The starting design is a 93-residue minibinder that sits against a bacterial Rieske domain-containing protein, held largely by backbone hydrogen bonds from its first two strands.

Target: MKLLTEDATLVCAHELGLVGIVPTQSFVTVNGRRVLVETNPEQRPIVGCPNAGPAIKPCTSTLAVKHGYSSWIKIGGKRVCLDSVTGLTDGTPPGTVLYKVRQPGQLFVEER

Starting binder: QVRLPLDIDIPADDIDDPNGTFSVEITDPDDPQADANALIVRGFREGDVYVAEITEPDGTVDRRELPVDAARPLRLILEVDGDTIRYRFTPLN

Predicted structure:
Amino acid sequence: MKLLTEDATLVCAHELGLVGIVPTQSFVTVNGRRVLVETNPEQRPIVGCPNAGPAIKPCTSTLAVKHGYSSWIKIGGKRVCLDSVTGLTDGTPPGTVLYKVRQPGQLFVEER
Amino acid sequence: QVRLPLDIDIPADDIDDPNGTFSVEITDPDDPQADANALIVRGFREGDVYVAEITEPDGTVDRRELPVDAARPLRLILEVDGDTIRYRFTPLN
């Protein structure tokens, strides 16, 4: 599993909704990119989800992370994000639509 | 096993406030004594040096001083494989 950096690509399950990430720590980087930590993927806007229609709400926000925070590594007391990060979106059907990591932003730092 | 070739970058604006410090903590989640066996690296500035304090799993604290000029950016290399811990600071350029 690879650590996420600020240039990671997170998407809704529909593949086209992009999650807007803002990193919250600035000290630890990989190749000049800030490492993402706990809550960075949560409560973030999703833009471009195509799953819309009558009674169909597109993914517009990420909910809490269900899985993918490291059990090994903390930075400033917060667990780092891994490329296994997933959680629910606010899209239809409620309680079923996940977001996931498409690209971690770096390929060098791993947890196994 | 965890492999962390991480870059530590201390912004000049953060040296004068609490954000001028960093910490990295590595804990084996499968170790029943994980809290006692954590590897902790803390960084902060003291005058003209940058200090890294490394708390090893046995509680030993190793203190290293780096010239501020050479402290940015640094590569911290941490490798943890069972009971084996390796770490070093190296200049990036």

On binder strand 1, Q1, R3, D7 and D9 pair with the backbones of target R112, E110, T29 and F27, respectively. On strand 2 and the following loop, S23, E25 and T27 pair with target G76, K74 and W72. Binder side chains also cover the target's hydrophobic F27, V28, W72 and I73.

All structures here are predicted, and each swap's effect is inferred from the computed interface rather than measured. Each trial is compared with the incumbent, the best design so far.

## Trial 1: positions 21 and 29

The swaps are T to M at position 21 and P to N at position 29, both in loops. T21 grazes target F27, and P29 rests against target S71 and W72. Placed in the starting design, the pair shifts predicted binding unfavorably and is dropped. The variant has no reliable pose, so its contacts cannot explain the loss.

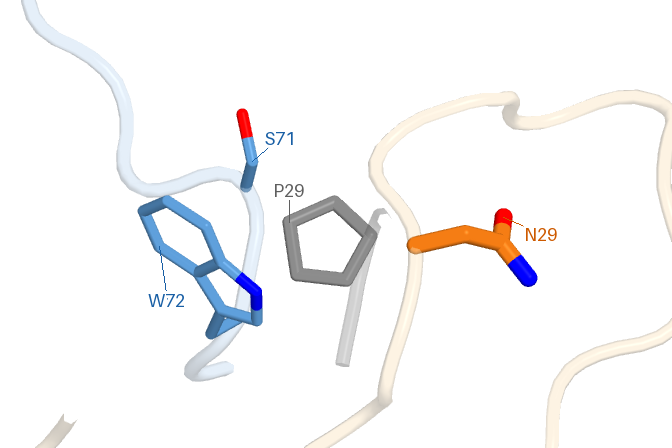
P to N at position 29 beside target S71 and W72, with the old side chain gray, the new one orange and target residues blue. In every panel, a dashed line is a polar contact in that particular model; only those that persist from model to model count as bonds in the text.

## Trial 2: position 4

The swap is L to A at position 4, on strand 1, where the leucine contacts target I73. It is likely to be highly beneficial for binding, and A4 is carried forward.

The alanine sits against target V109, and neighboring binder P5 gains contact with target F108. Leucine may be too bulky here, with a methyl group letting the strand settle closer to the target.

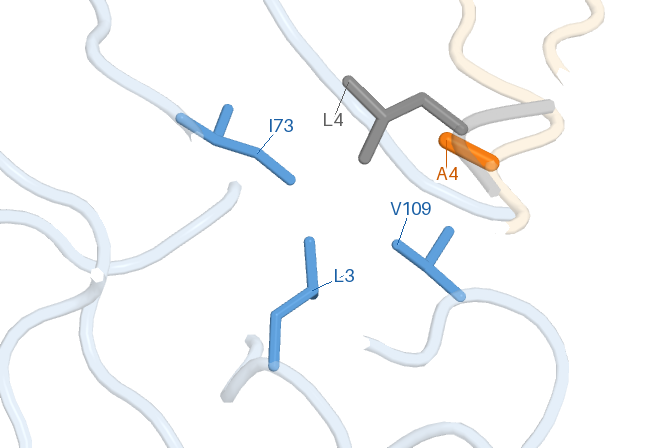
L to A at position 4, with target L3, I73 and V109.

## Trial 3: positions 2 and 27

This trial combines V to W at position 2 with T to I at position 27. V2 lies against target W72 and I73, while T27 pairs with the backbone of W72. The variant is predicted to bind far worse and is discarded. Its placement is uncertain. Tryptophan might crowd the space valine fills, but either swap could be responsible.

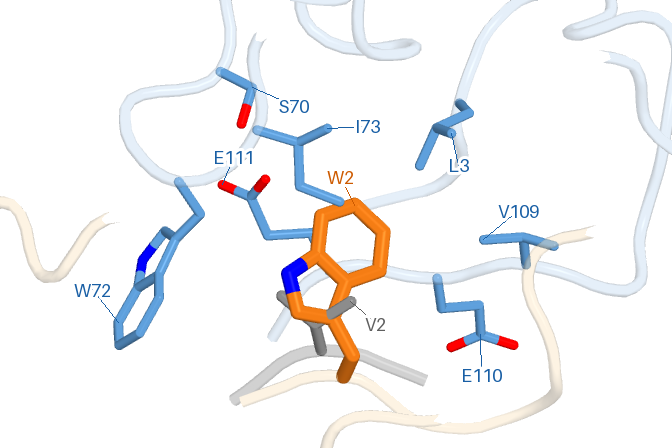
V to W at position 2, with target residues including W72, I73 and V109.

## Trial 4: positions 7 and 29

Next come D to S at position 7 and P to V at position 29. D7 pairs with the backbone of target T29, and P29 contacts target S71 and W72. In the incumbent, these swaps shift modelled binding sharply for the worse, so neither stays. No dependable pose emerges. Losing proline's rigidity could matter, but so could losing aspartate's charge.

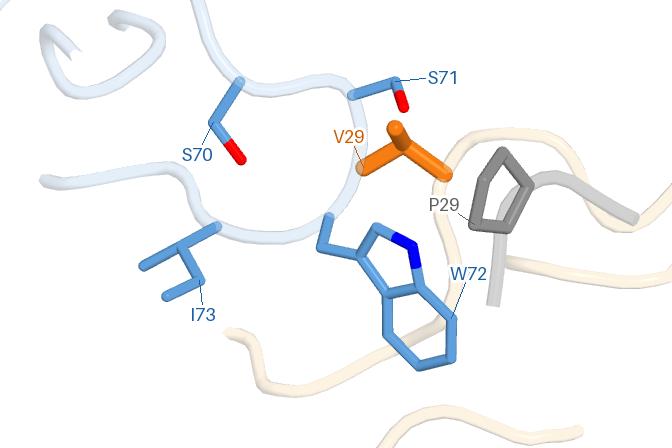
P to V at position 29, laid onto the earlier design's pose near target S70, S71, W72 and I73.

## Trial 5: positions 7 and 27

The swaps are D to A at position 7 and T to L at position 27, whose backbones pair with target T29 and W72. Together they are likely to be very detrimental to binding, and the incumbent stands.

The complex is too uncertain to inspect. Alanine and leucine can both form backbone hydrogen bonds, so any harm to the pairing is presumably indirect, perhaps through local conformation.

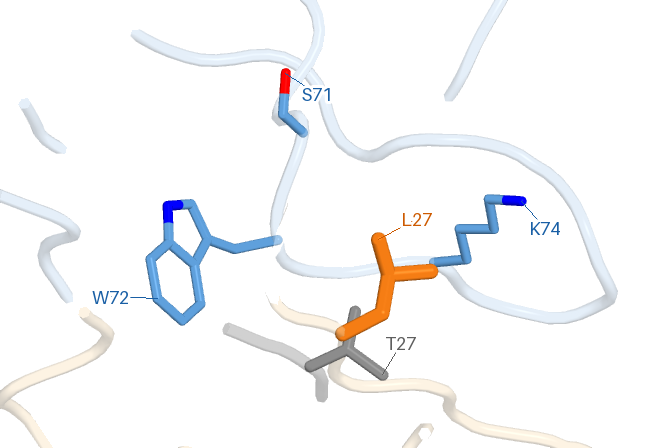
T to L at position 27, with target S71, W72 and K74.

## Trial 6: positions 1 and 14

Here Q to D at position 1 accompanies D to M at position 14. Q1 pairs with the backbone of target R112, and D14, in helix 1, lies against target F27. The variant is predicted to bind far better and becomes the incumbent.

D1 keeps the backbone bond and adds a salt bridge to R112, while M14 retains the F27 contact. Elsewhere, binder D81 also forms a salt bridge with R112, and binder R3 hydrogen bonds to the backbone of target F108. An acid complements arginine, and methionine should suit an aromatic ring better than aspartate does, but the credit cannot be divided between the swaps.

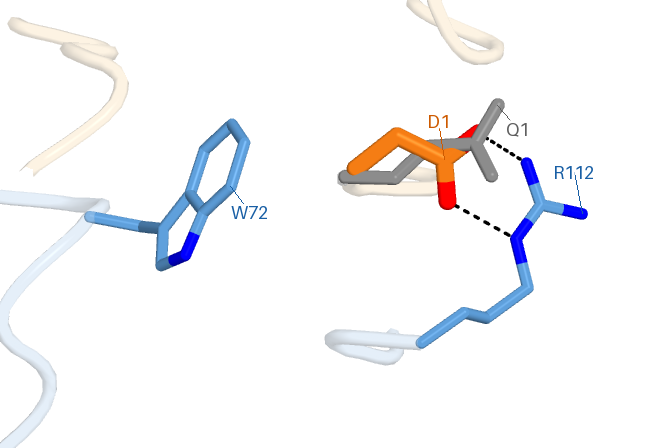
Q to D at position 1, with target W72 and R112.

## Trial 7: position 4

The swap is A to I at position 4, where alanine now only brushes target V109. Putting it into the incumbent shifts predicted binding very unfavorably, so A4 stays.

Isoleucine reaches target I73, as leucine did, but binder D1 and D81 lose their salt bridges to target R112, and binder R3 loses its bond to target F108. Both larger residues fare much worse than alanine, suggesting that bulk here displaces the surrounding strand.

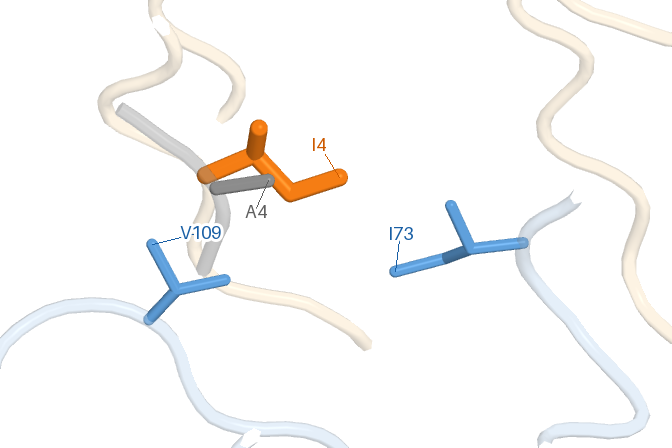
A to I at position 4, with target I73 and V109.

## Trial 8: position 14

This trial swaps M to F at position 14, where methionine leans on target F27. Relative to the incumbent, this is likely to be strongly detrimental to binding, and M14 remains.

Phenylalanine still contacts F27, and binder D7 gains a hydrogen bond from its backbone to target T29. However, binder R3 and S23 lose bonds to the backbones of target F108 and G76, and binder D81 loses its salt bridge. A rigid ring may force a repositioning that flexible methionine avoids.

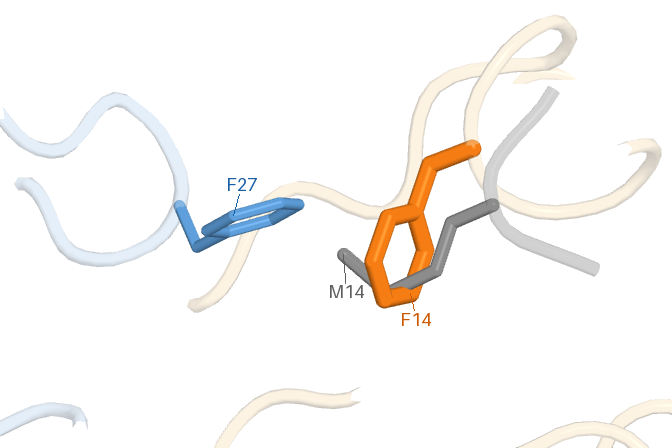
M to F at position 14, with target F27.

## Trial 9: positions 1 and 29

The swaps are D to G at position 1 and P to Y at position 29. D1 holds target R112 by backbone pairing and a salt bridge, while P29 touches target S71 and W72. The variant binds better in the prediction, and both swaps are carried forward.

G1 keeps the backbone bond, though the salt bridges to R112 from binder positions 1 and 81 disappear. Y29 pairs with the backbone of target S71 and lies across S71, W72 and K74. Tyrosine offers a broad ring and the backbone NH that proline lacks, which may outweigh the lost charge pairing, although neither swap is tested alone.

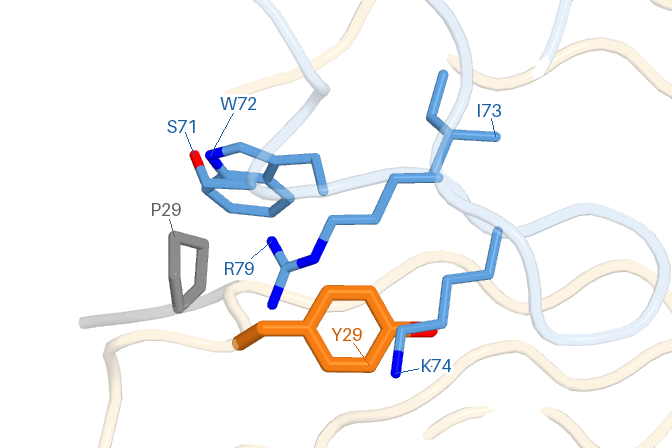
P to Y at position 29, with target S71, W72, I73, K74 and R79.

## Trial 10: positions 28 and 30

On either side of binder Y29 come D to I at position 28 and D to Q at position 30. D28 rests on target W72, and D30 skims target S71. Added to the incumbent, they shift computed binding steeply downward and are dropped.

I28 only grazes target W72 and I73, and Q30 makes faint contact with W72. Binder E25 now pairs with target G76 instead of K74, displacing binder S23. Among other rearrangements, binder V24 meets target F27 and binder P5 leaves target V109. Strand 2 appears to slip out of register, so one or both aspartates may help position it.

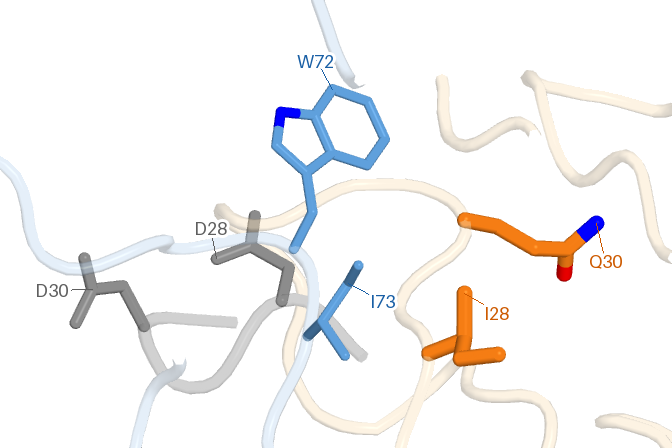
D to I at position 28 and D to Q at position 30 near target W72 and I73, with the old binder laid onto the new pose.

## Trial 11: positions 14 and 27

This trial joins M to V at position 14 with T to W at position 27. M14 contacts target F27, and T27 pairs with target W72. The combination is likely to hurt binding badly and is not kept. Without a trustworthy pose, the cause stays open: valine may fall short of F27, or tryptophan may crowd the loop.

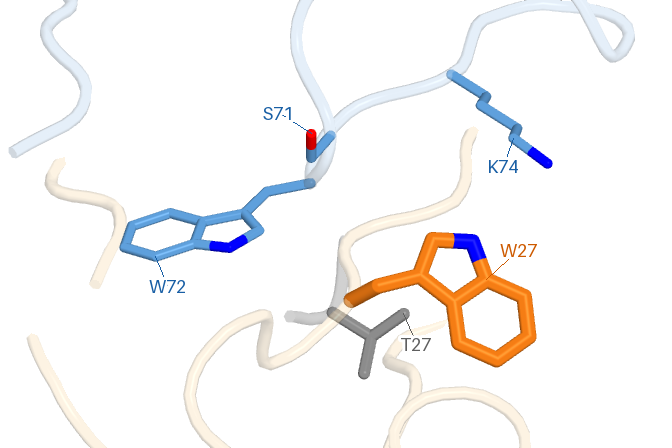
T to W at position 27, with target S71, W72 and K74.

## Trial 12: position 23

The swap is S to N at position 23, on strand 2. Serine bonds to the backbone of target G76 through both its own backbone and its hydroxyl. The variant is expected to bind far worse, so S23 stays.

Asparagine preserves the backbone pairing but loses the side-chain bond, while binder Y29 gains contact with target R79. The longer amide probably cannot reproduce the geometry of serine's short hydroxyl.

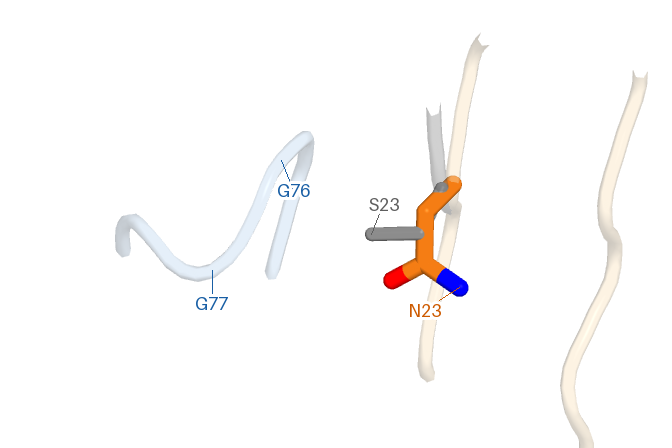
S to N at position 23, with target G76 and G77.

## Trial 13: positions 3 and 27

Here R to H at position 3 comes with T to W at position 27. R3 makes a backbone bond and a salt bridge with target E110, and T27 pairs with target W72. In the incumbent, the swaps shift predicted binding very unfavorably, and both are discarded.

The binder cannot be placed reliably. Histidine, shorter and mostly neutral, would probably lose the salt bridge, though the tryptophan could also account for the result.

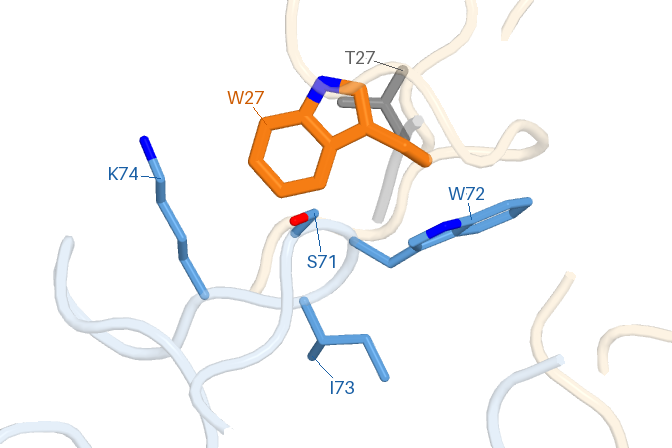
T to W at position 27, with target S71, W72, I73 and K74.

## Trial 14: position 24

The swap is V to W at position 24, on strand 2, where valine lightly touches target V28, K74 and I75. It is likely to be severely detrimental to binding, and V24 remains. There is no credible pose to examine, but valine's surroundings suggest too little room for an indole ring.

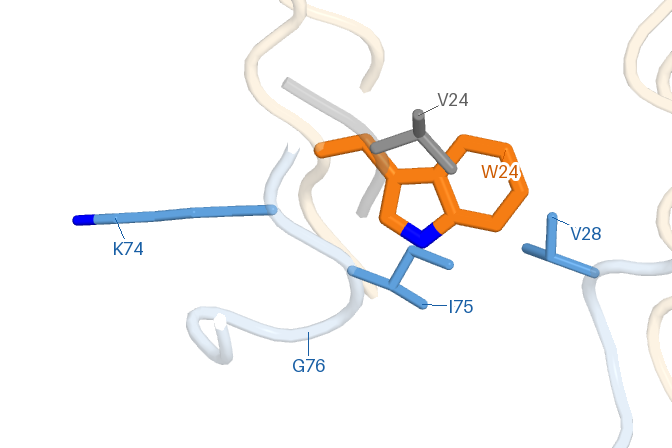
V to W at position 24, laid onto the earlier design's pose near target V28, K74, I75 and G76.

## Trial 15: position 55

This trial swaps T to E at position 55, on strand 4, which has no consistent contact with the target. The variant is predicted to bind about the same, and the incumbent keeps T55. Glutamate finds no steady partner on the target either, presumably because it lies outside the interface.

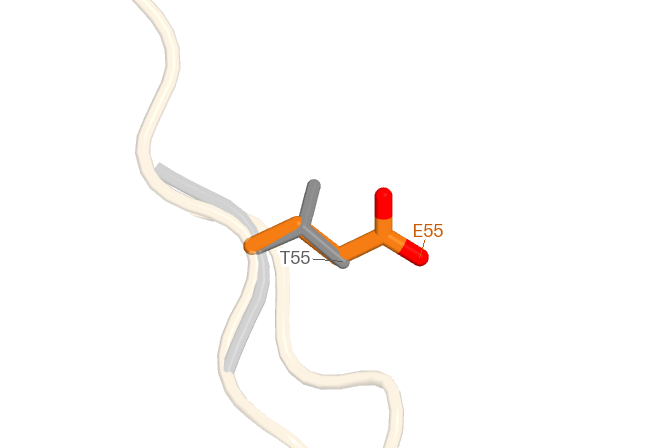
T to E at position 55, with no target residue near enough to draw.

## Trial 16: positions 8 and 11

The swaps are I to F at position 8 and P to I at position 11. I8, on strand 1, brushes target F27 and V28, while P11, in the following loop, sits against F27. Together they shift the incumbent's modelled binding far in the unfavorable direction and are dropped. The pose is unresolved, leaving crowding by phenylalanine and a looser loop as possible explanations.

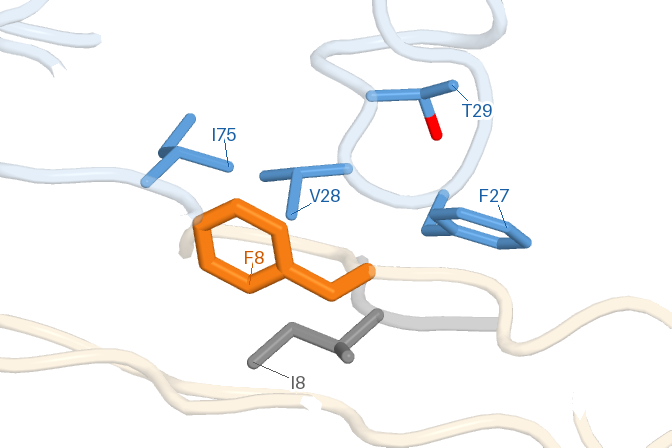
I to F at position 8, laid onto the earlier design's pose near target F27, V28, T29 and I75.

## What the predictions favor

The best design overall comes from trial 9 and is predicted to bind far better than the start, with a confidently modelled interface. It differs from the start in carrying G1, A4, M14 and Y29.

Final binder: GVRAPLDIDIPADMIDDPNGTFSVEITDYDDPQADANALIVRGFREGDVYVAEITEPDGTVDRRELPVDAARPLRLILEVDGDTIRYRFTPLN

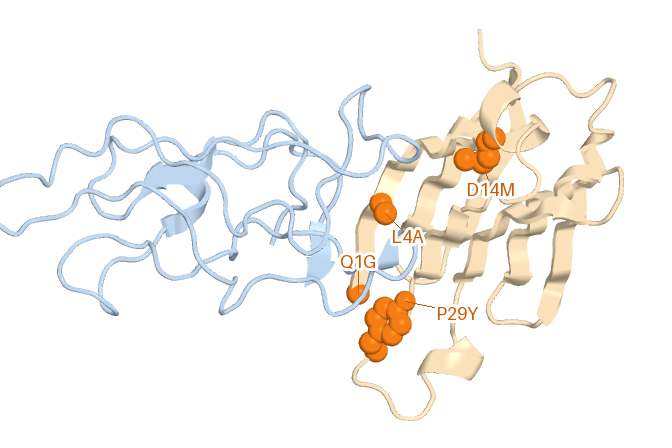
The whole final complex, with the target pale blue, the binder pale orange and side chains that differ from the start as orange spheres.

The predictions favor a binder that preserves backbone pairing along both stretches: positions 1, 3, 7 and 9 with target R112, E110, T29 and F27, and positions 23, 25, 27 and 29 with target G76, K74, W72 and S71. Around these, binder V2, P5, L6, P11 and I26 supply nonpolar contacts, and R3 complements target E110.

The clearest side-chain preferences come from single swaps: small alanine at position 4, flexible methionine over phenylalanine at 14, serine's short hydroxyl at 23, and compact valine over tryptophan at 24. Tyrosine at 29 is favored in combination with glycine at 1, and salt bridges to target R112 appear dispensable in that setting.

Avoid extra bulk at positions 4 and 24, even though their contacts look sparse. With less certainty, because the swaps come in pairs, the predictions also argue against larger hydrophobic residues at 27 and for keeping the binder's V2, R3, D7, I8, P11, D28 and D30.